Student: The target is the regulatory protein RecX from Pseudomonadota.

Target sequence: MKELRQQAIRLLARREHTHAELRKKLEGEGTTAEIDAVLADLAGCGLLSDERATASYLRGHGARFGAARLKQTLRAKGVDADTIAAGLENAELPGELERARAIWQRKFRTAPRDPHEWARQVRFLQSRGFSVDVIRRLLKGQDPE

Starting binder: SVDELFDEFVKLAKDGASKEKIAESAEKIYGAMKAGLVTEDKIRSLIRRTLAAGKTALAVKLVDIMKYVKKGKIKEEEKVLEEIKAS

In silico complex, binder last:
Amino acid sequence: MKELRQQAIRLLARREHTHAELRKKLEGEGTTAEIDAVLADLAGCGLLSDERATASYLRGHGARFGAARLKQTLRAKGVDADTIAAGLENAELPGELERARAIWQRKFRTAPRDPHEWARQVRFLQSRGFSVDVIRRLLKGQDPE
Amino acid sequence: SVDELFDEFVKLAKDGASKEKIAESAEKIYGAMKAGLVTEDKIRSLIRRTLAAGKTALAVKLVDIMKYVKKGKIKEEEKVLEEIKAS
Repeated sequence: MKELRQQAIRLLARREHTHAELRKKLEGEGTTAEIDAVLADLAGCGLLSDERATASYLRGHGARFGAARLKQTLRAKGVDADTIAAGLENAELPGELERARAIWQRKFRTAPRDPHEWARQVRFLQSRGFSVDVIRRLLKGQDPE
Repeated sequence: SVDELFDEFVKLAKDGASKEKIAESAEKIYGAMKAGLVTEDKIRSLIRRTLAAGKTALAVKLVDIMKYVKKGKIKEEEKVLEEIKAS
């Protein structure tokens, strides 16, 4: 129990974690009941917070991915929908089209010349989690504003 | 200032100062926390710095102090300070 708590504190001191992330890292270091008790203790004193972990993730990754992938990753980290929504609202990220344009400009620099290049550029942007509508607006209009 | 207090605490811990000097510094940090002068972000930073100095047991005691201040349990906070002296 004391060793488990010390390890949890070390992990949180290095960076923010969600409850689910920290639980996974502590698996095999104690029983389920021991891990639950440590997580509850550290959450109760404010050292463990899904809200802060969400904000930290969005700060580090938010400009590099579309909204769908950001939400999917946070959901996989065990963050509930309300916390994800609040985190995205508070993150002050550039609009999804603006984020997609920045990534596209860095990767390709020029508009696609033919259907094969169109498909390649679409596939790349989809892999980053951008919606078909955002990709269509980016490649068709290049700046539809 | 709170930052100078924190710097002093980490230096004492890193240099292996006497338990009495470390406890005295911790009492000043506790007083600042009780007065509302220390944010949670600053306490988390102090814990990180104490761990980086190789003083895991001391960092755990800081977490205990933070917990008891948040719950308003003054006698338990005093108990943690006494444990620092005894460690």

All structures and outcomes here are computed predictions, and none is a measurement.

What does the binder substitution E40Q do?

Tutor: It is predicted to be advantageous and becomes the running best. In helix 3, E40 only grazes target C45 and G46, whereas Q40 rests against target R52. Binder I47 also takes over from R44 in touching target L47, so the neutral amide may let this helix settle differently.

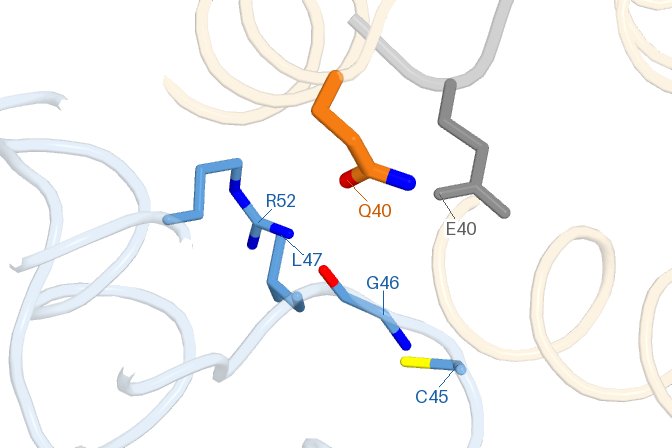
E40Q beside target C45, G46, L47 and R52, with the old side chain gray, the new one orange and target residues blue. Only one of the repeated predictions is pictured each time, with dashes for its possible hydrogen bonds; only those that persist from model to model count as bonds in the text.

Student: What about R44K, also in helix 3?

Tutor: It is predicted to be severely damaging. Binder R44 hydrogen-bonds to the backbone of target L12 and lies against target R15 and E16, while the lysine variant cannot be placed reliably. Positive charge alone seems not to replace arginine's broad guanidinium group.

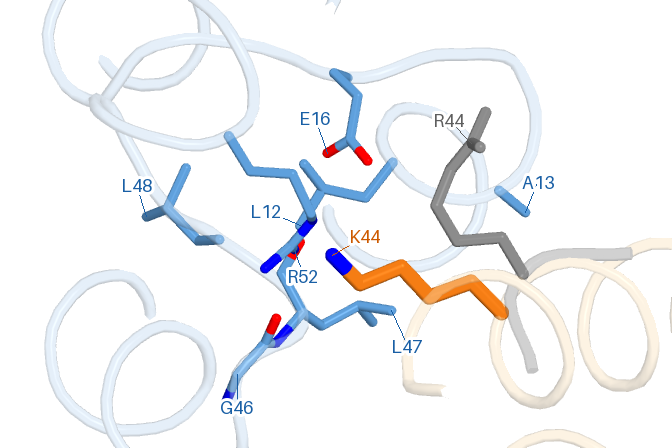
R44K laid onto the earlier design's pose, near target L12, E16, L47 and R52.

Student: How does L51V fare?

Tutor: It is predicted to boost binding and joins Q40 in the running best. This helix 3 side chain moves its contact from target R10 to A13, while binder R44 shifts onto target L47 and R52, and Q40 leaves R52. The shorter valine may fit better against the target helix.

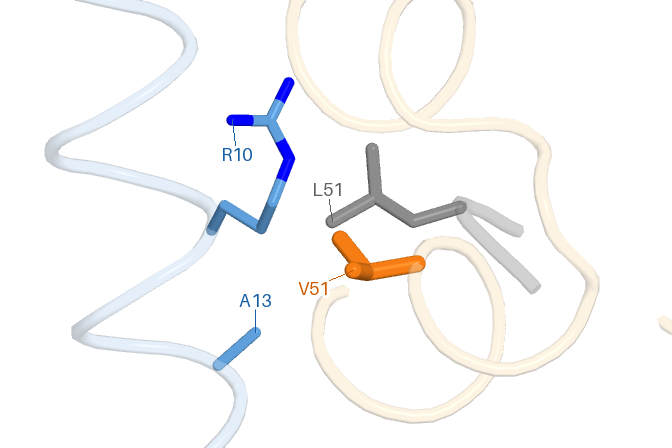
L51V with target R10 and A13.

Student: And V63P/D64Q, in helix 4?

Tutor: The pair is computed to be highly unfavorable. Binder V63 touches target I9 and L47, and D64 forms a salt bridge with target R5, but the variant has no trustworthy pose. Proline could disrupt the helix and glutamine removes the charge, so either may be responsible.

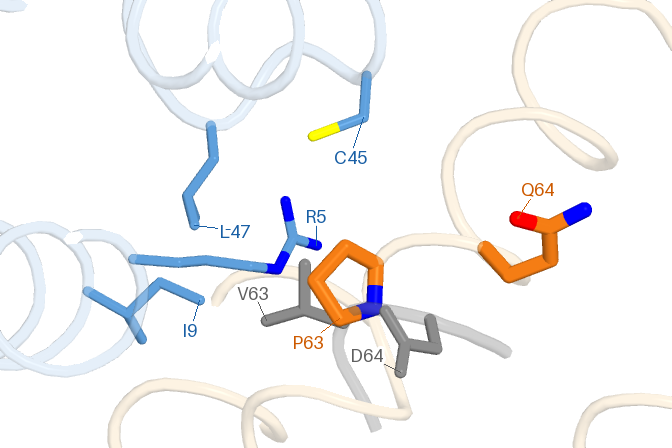
V63P/D64Q with target R5, I9, C45 and L47.

Student: What happens with D64W alone?

Tutor: It is predicted to diminish binding. Tryptophan lies against target R5 but cannot keep aspartate's salt bridge, suggesting that charge pairing matters more here than added surface.

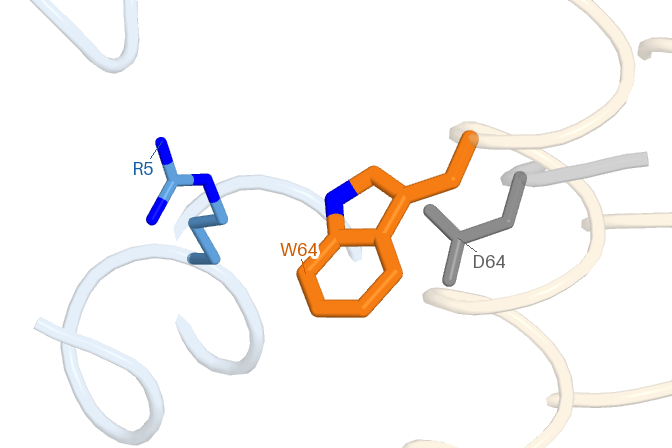
D64W with target R5.

Student: What about V51A/D64T?

Tutor: This variant underperforms badly in silico. Alanine only brushes target I9 and A13, and threonine has no lasting target contact to replace the R5 salt bridge. Binder V63 also loses target L47. New contacts elsewhere apparently fail to compensate, and the two substitutions' effects cannot be separated.

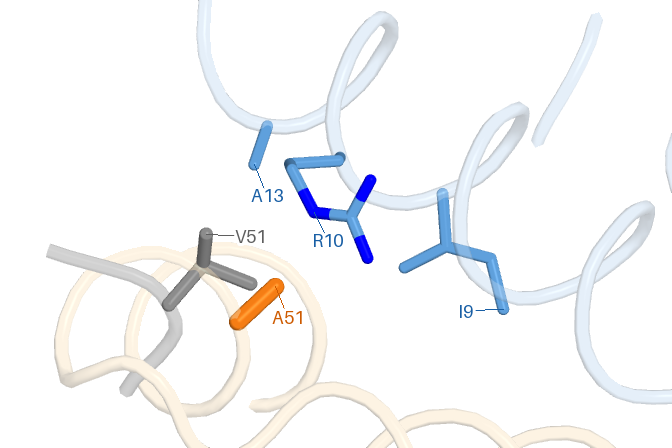
V51A with target I9, R10 and A13.

Student: How does K70L compare?

Tutor: It is predicted to be tolerated, with no real change, so the running best keeps lysine. In helix 4, a hydrogen bond to the backbone of target G44 gives way to packing against target C45, seemingly an even trade.

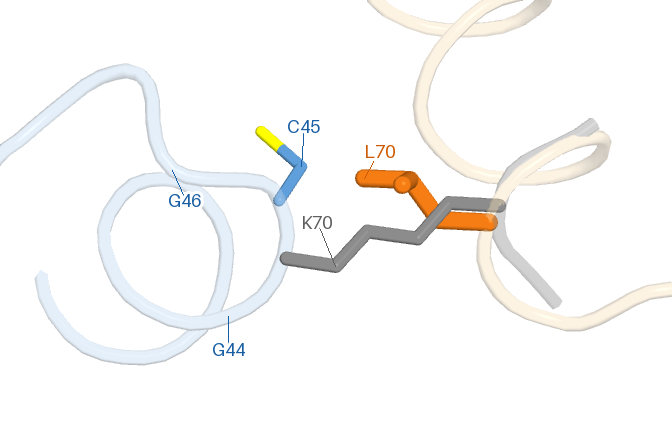
K70L with target G44, C45 and G46.

Student: And T56V?

Tutor: It is predicted to be harmless but brings no gain, and is not kept. Valine, similar in shape to threonine, preserves this helix 4 contact with target Q6 and adds one with target R10. The hydroxyl appears dispensable.

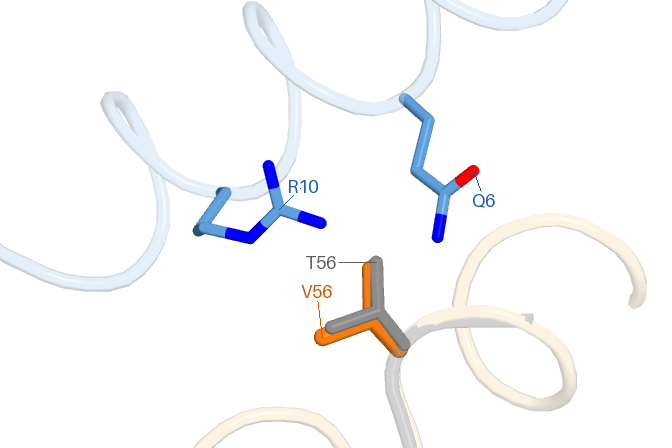
T56V with target Q6 and R10.

Student: What does the charge reversal R44E do?

Tutor: It is predicted to diminish binding sharply. Glutamate still touches target L47 and replaces a like-charge encounter with target R52 by a salt bridge, yet it sits near the negative target E16. That repulsion may contribute, but since lysine also fares poorly, arginine's shape and hydrogen bonding probably matter too.

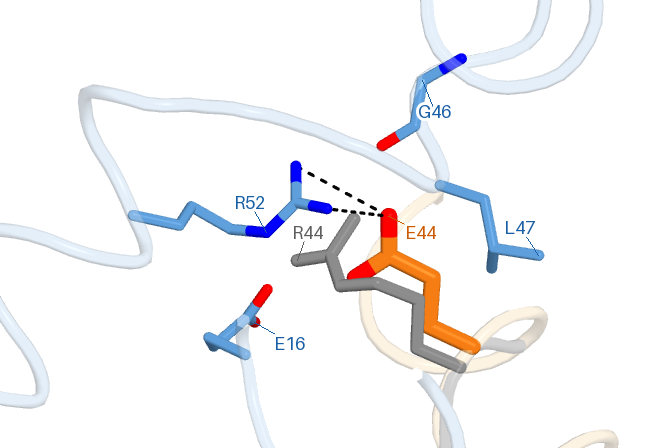
R44E with target E16, G46, L47 and R52.

Student: What comes of R48Y/T56W?

Tutor: Together they are predicted to be very harmful. Binder R48, in helix 3, rests on target A13, and T56 on target Q6. With both aromatics present, no dependable binding arrangement emerges. Crowding is plausible, but neither substitution can be singled out.

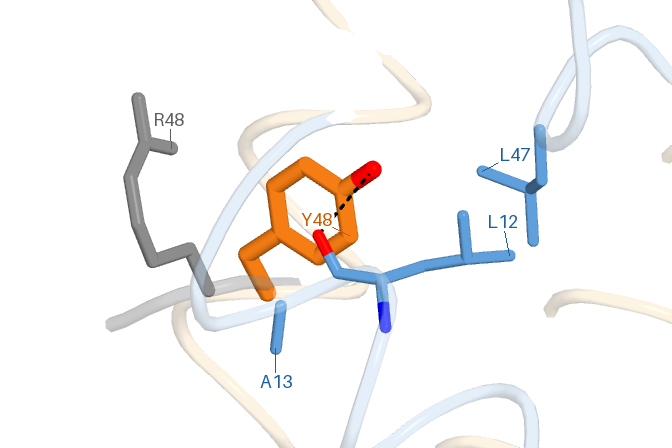
R48Y with target L12, A13 and L47.

Student: And V63F/K70N?

Tutor: This variant outperforms in silico, and both substitutions enter the running best. Where valine reaches target I9 and L47, phenylalanine also reaches R5, D41, L42 and C45. Asparagine gives up lysine's hydrogen bond to the target G44 backbone and makes only glancing contact. Binder Q40 now bonds to that backbone and lies against target C45 and G46. The ring plausibly fills a pocket between the target helices, though this pair cannot assign the credit.

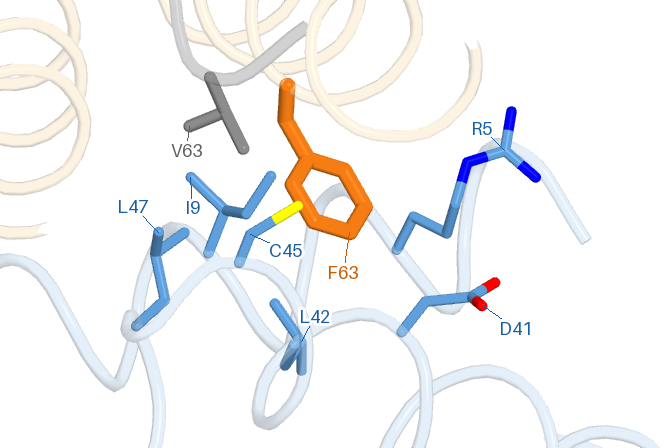
V63F with target R5, I9, D41, L42, C45 and L47.

Student: How about V60A/M66W?

Tutor: This helix 4 pair is computed to be unfavorable. Valine covers target R5, Q6 and I9, whereas alanine scarcely reaches the latter two. Tryptophan meets target C45 more fully than methionine does, but binder Q40 loses target G44 and G46. The cost could come from either substitution.

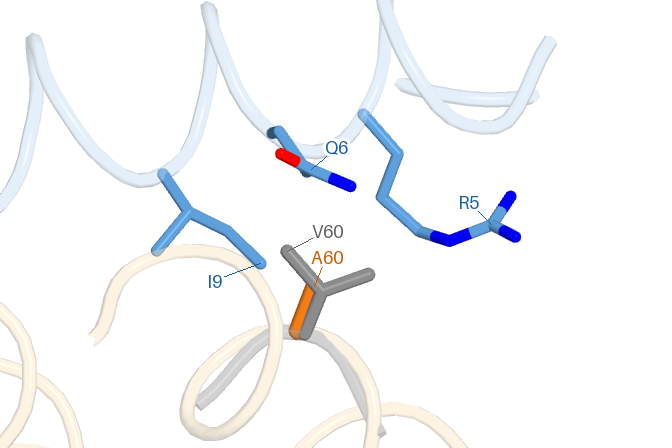
V60A with target R5, Q6 and I9.

Student: What does Q40Y/I47V do?

Tutor: It is predicted to be strongly damaging. In helix 3, Q40 holds the target's G44 to G46 stretch and I47 leans on target L47. The variant's placement is too uncertain for contacts to show whether the bulkier tyrosine or the shorter valine is at fault.

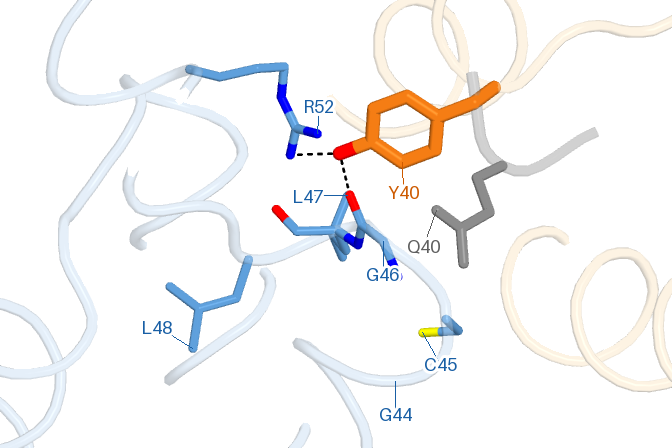
Q40Y with target G44, C45, G46, L47 and R52.

Student: And F63M?

Tutor: It underperforms by a wide margin in silico. Methionine retains target I9, C45 and L47 but loses R5, D41 and L42. As a lone substitution, it supports the idea that this pocket prefers a broad, rigid ring to a flexible hydrophobic chain.

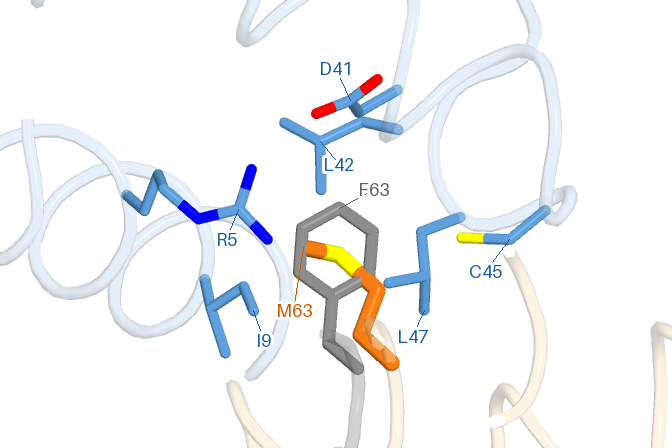
F63M with target R5, I9, D41, L42, C45 and L47.

Student: What about Q40S/V60A?

Tutor: The combination is predicted to be harmful. Serine hydrogen-bonds to the backbone of target C45 instead of G44 and lacks glutamine's packing, while alanine again only skims target Q6 and I9. Both variants containing V60A fall behind, which hints that valine matters, but neither isolates it.

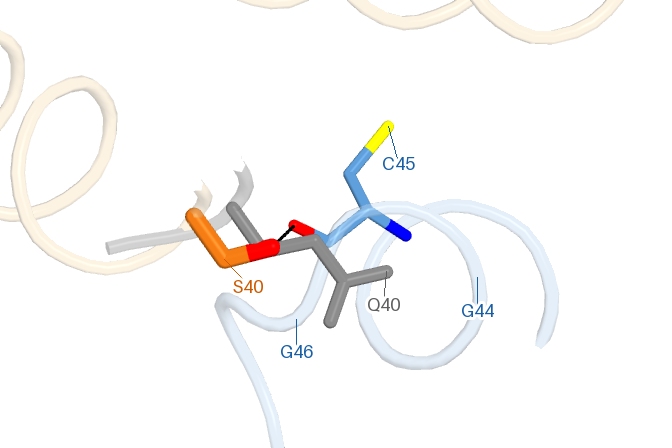
Q40S with target G44, C45 and G46.

Student: How does K71Y fare?

Tutor: It is predicted to diminish binding. This helix 4 lysine forms a salt bridge with target D41, while tyrosine offers a neutral hydrogen bond, probably a poorer match for the carboxylate. Binder Q40 also loses its contact with target G46.

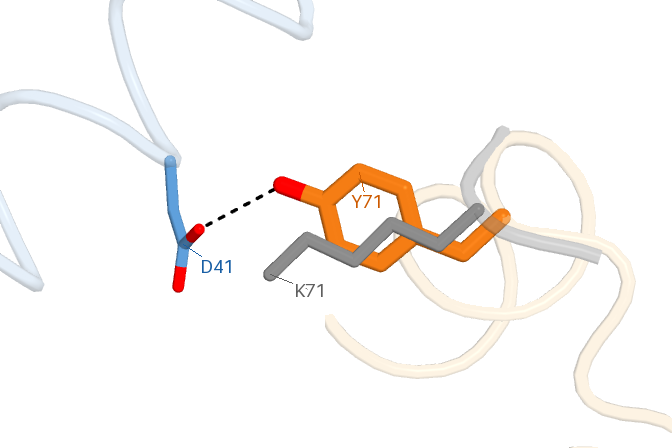
K71Y with target D41.

Student: Which design is best overall?

Tutor: The one carrying E40Q/L51V/V63F/K70N. It far outperforms the start in silico, and its interface is modelled with confidence.

Its sequence: SVDELFDEFVKLAKDGASKEKIAESAEKIYGAMKAGLVTQDKIRSLIRRTVAAGKTALAVKLFDIMKYVNKGKIKEEEKVLEEIKAS

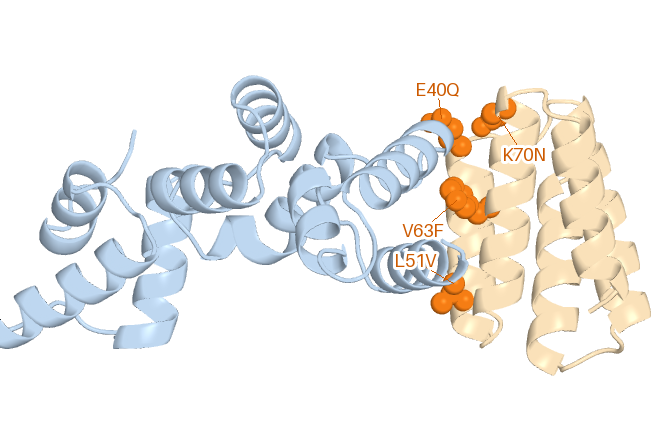
The whole final complex, with the target pale blue, the binder pale orange and the side chains that differ from the start as orange spheres.

Student: What does this target want from a binder?

Tutor: The predictions favor an interface carried by binder helices 3 and 4. On helix 4, they favor an aromatic F63 in the pocket around target I9, L42 and L47, flanked by opposite charges for the target's own: D64 for target R5, and K71, alongside K67, for target D41. Valine at 60 probably adds useful packing, while positions 56 and 70 accept some change.

On helix 3, they favor a neutral Q40 by the target's G44 to G46 stretch, arginine specifically at 44, and a compact valine at 51 against target A13. Binder I47 touches target L47, and R48 bonds to the target L12 backbone and pairs with target E16, though neither is varied alone.

They disfavor lysine or glutamate at 44, methionine at 63, and aromatics in place of the salt bridges at 64 and 71. Proline at 63, alanine at 51 or 60, and large rings at 40, 48, 56 or 66 also look risky, on the weaker evidence of paired substitutions.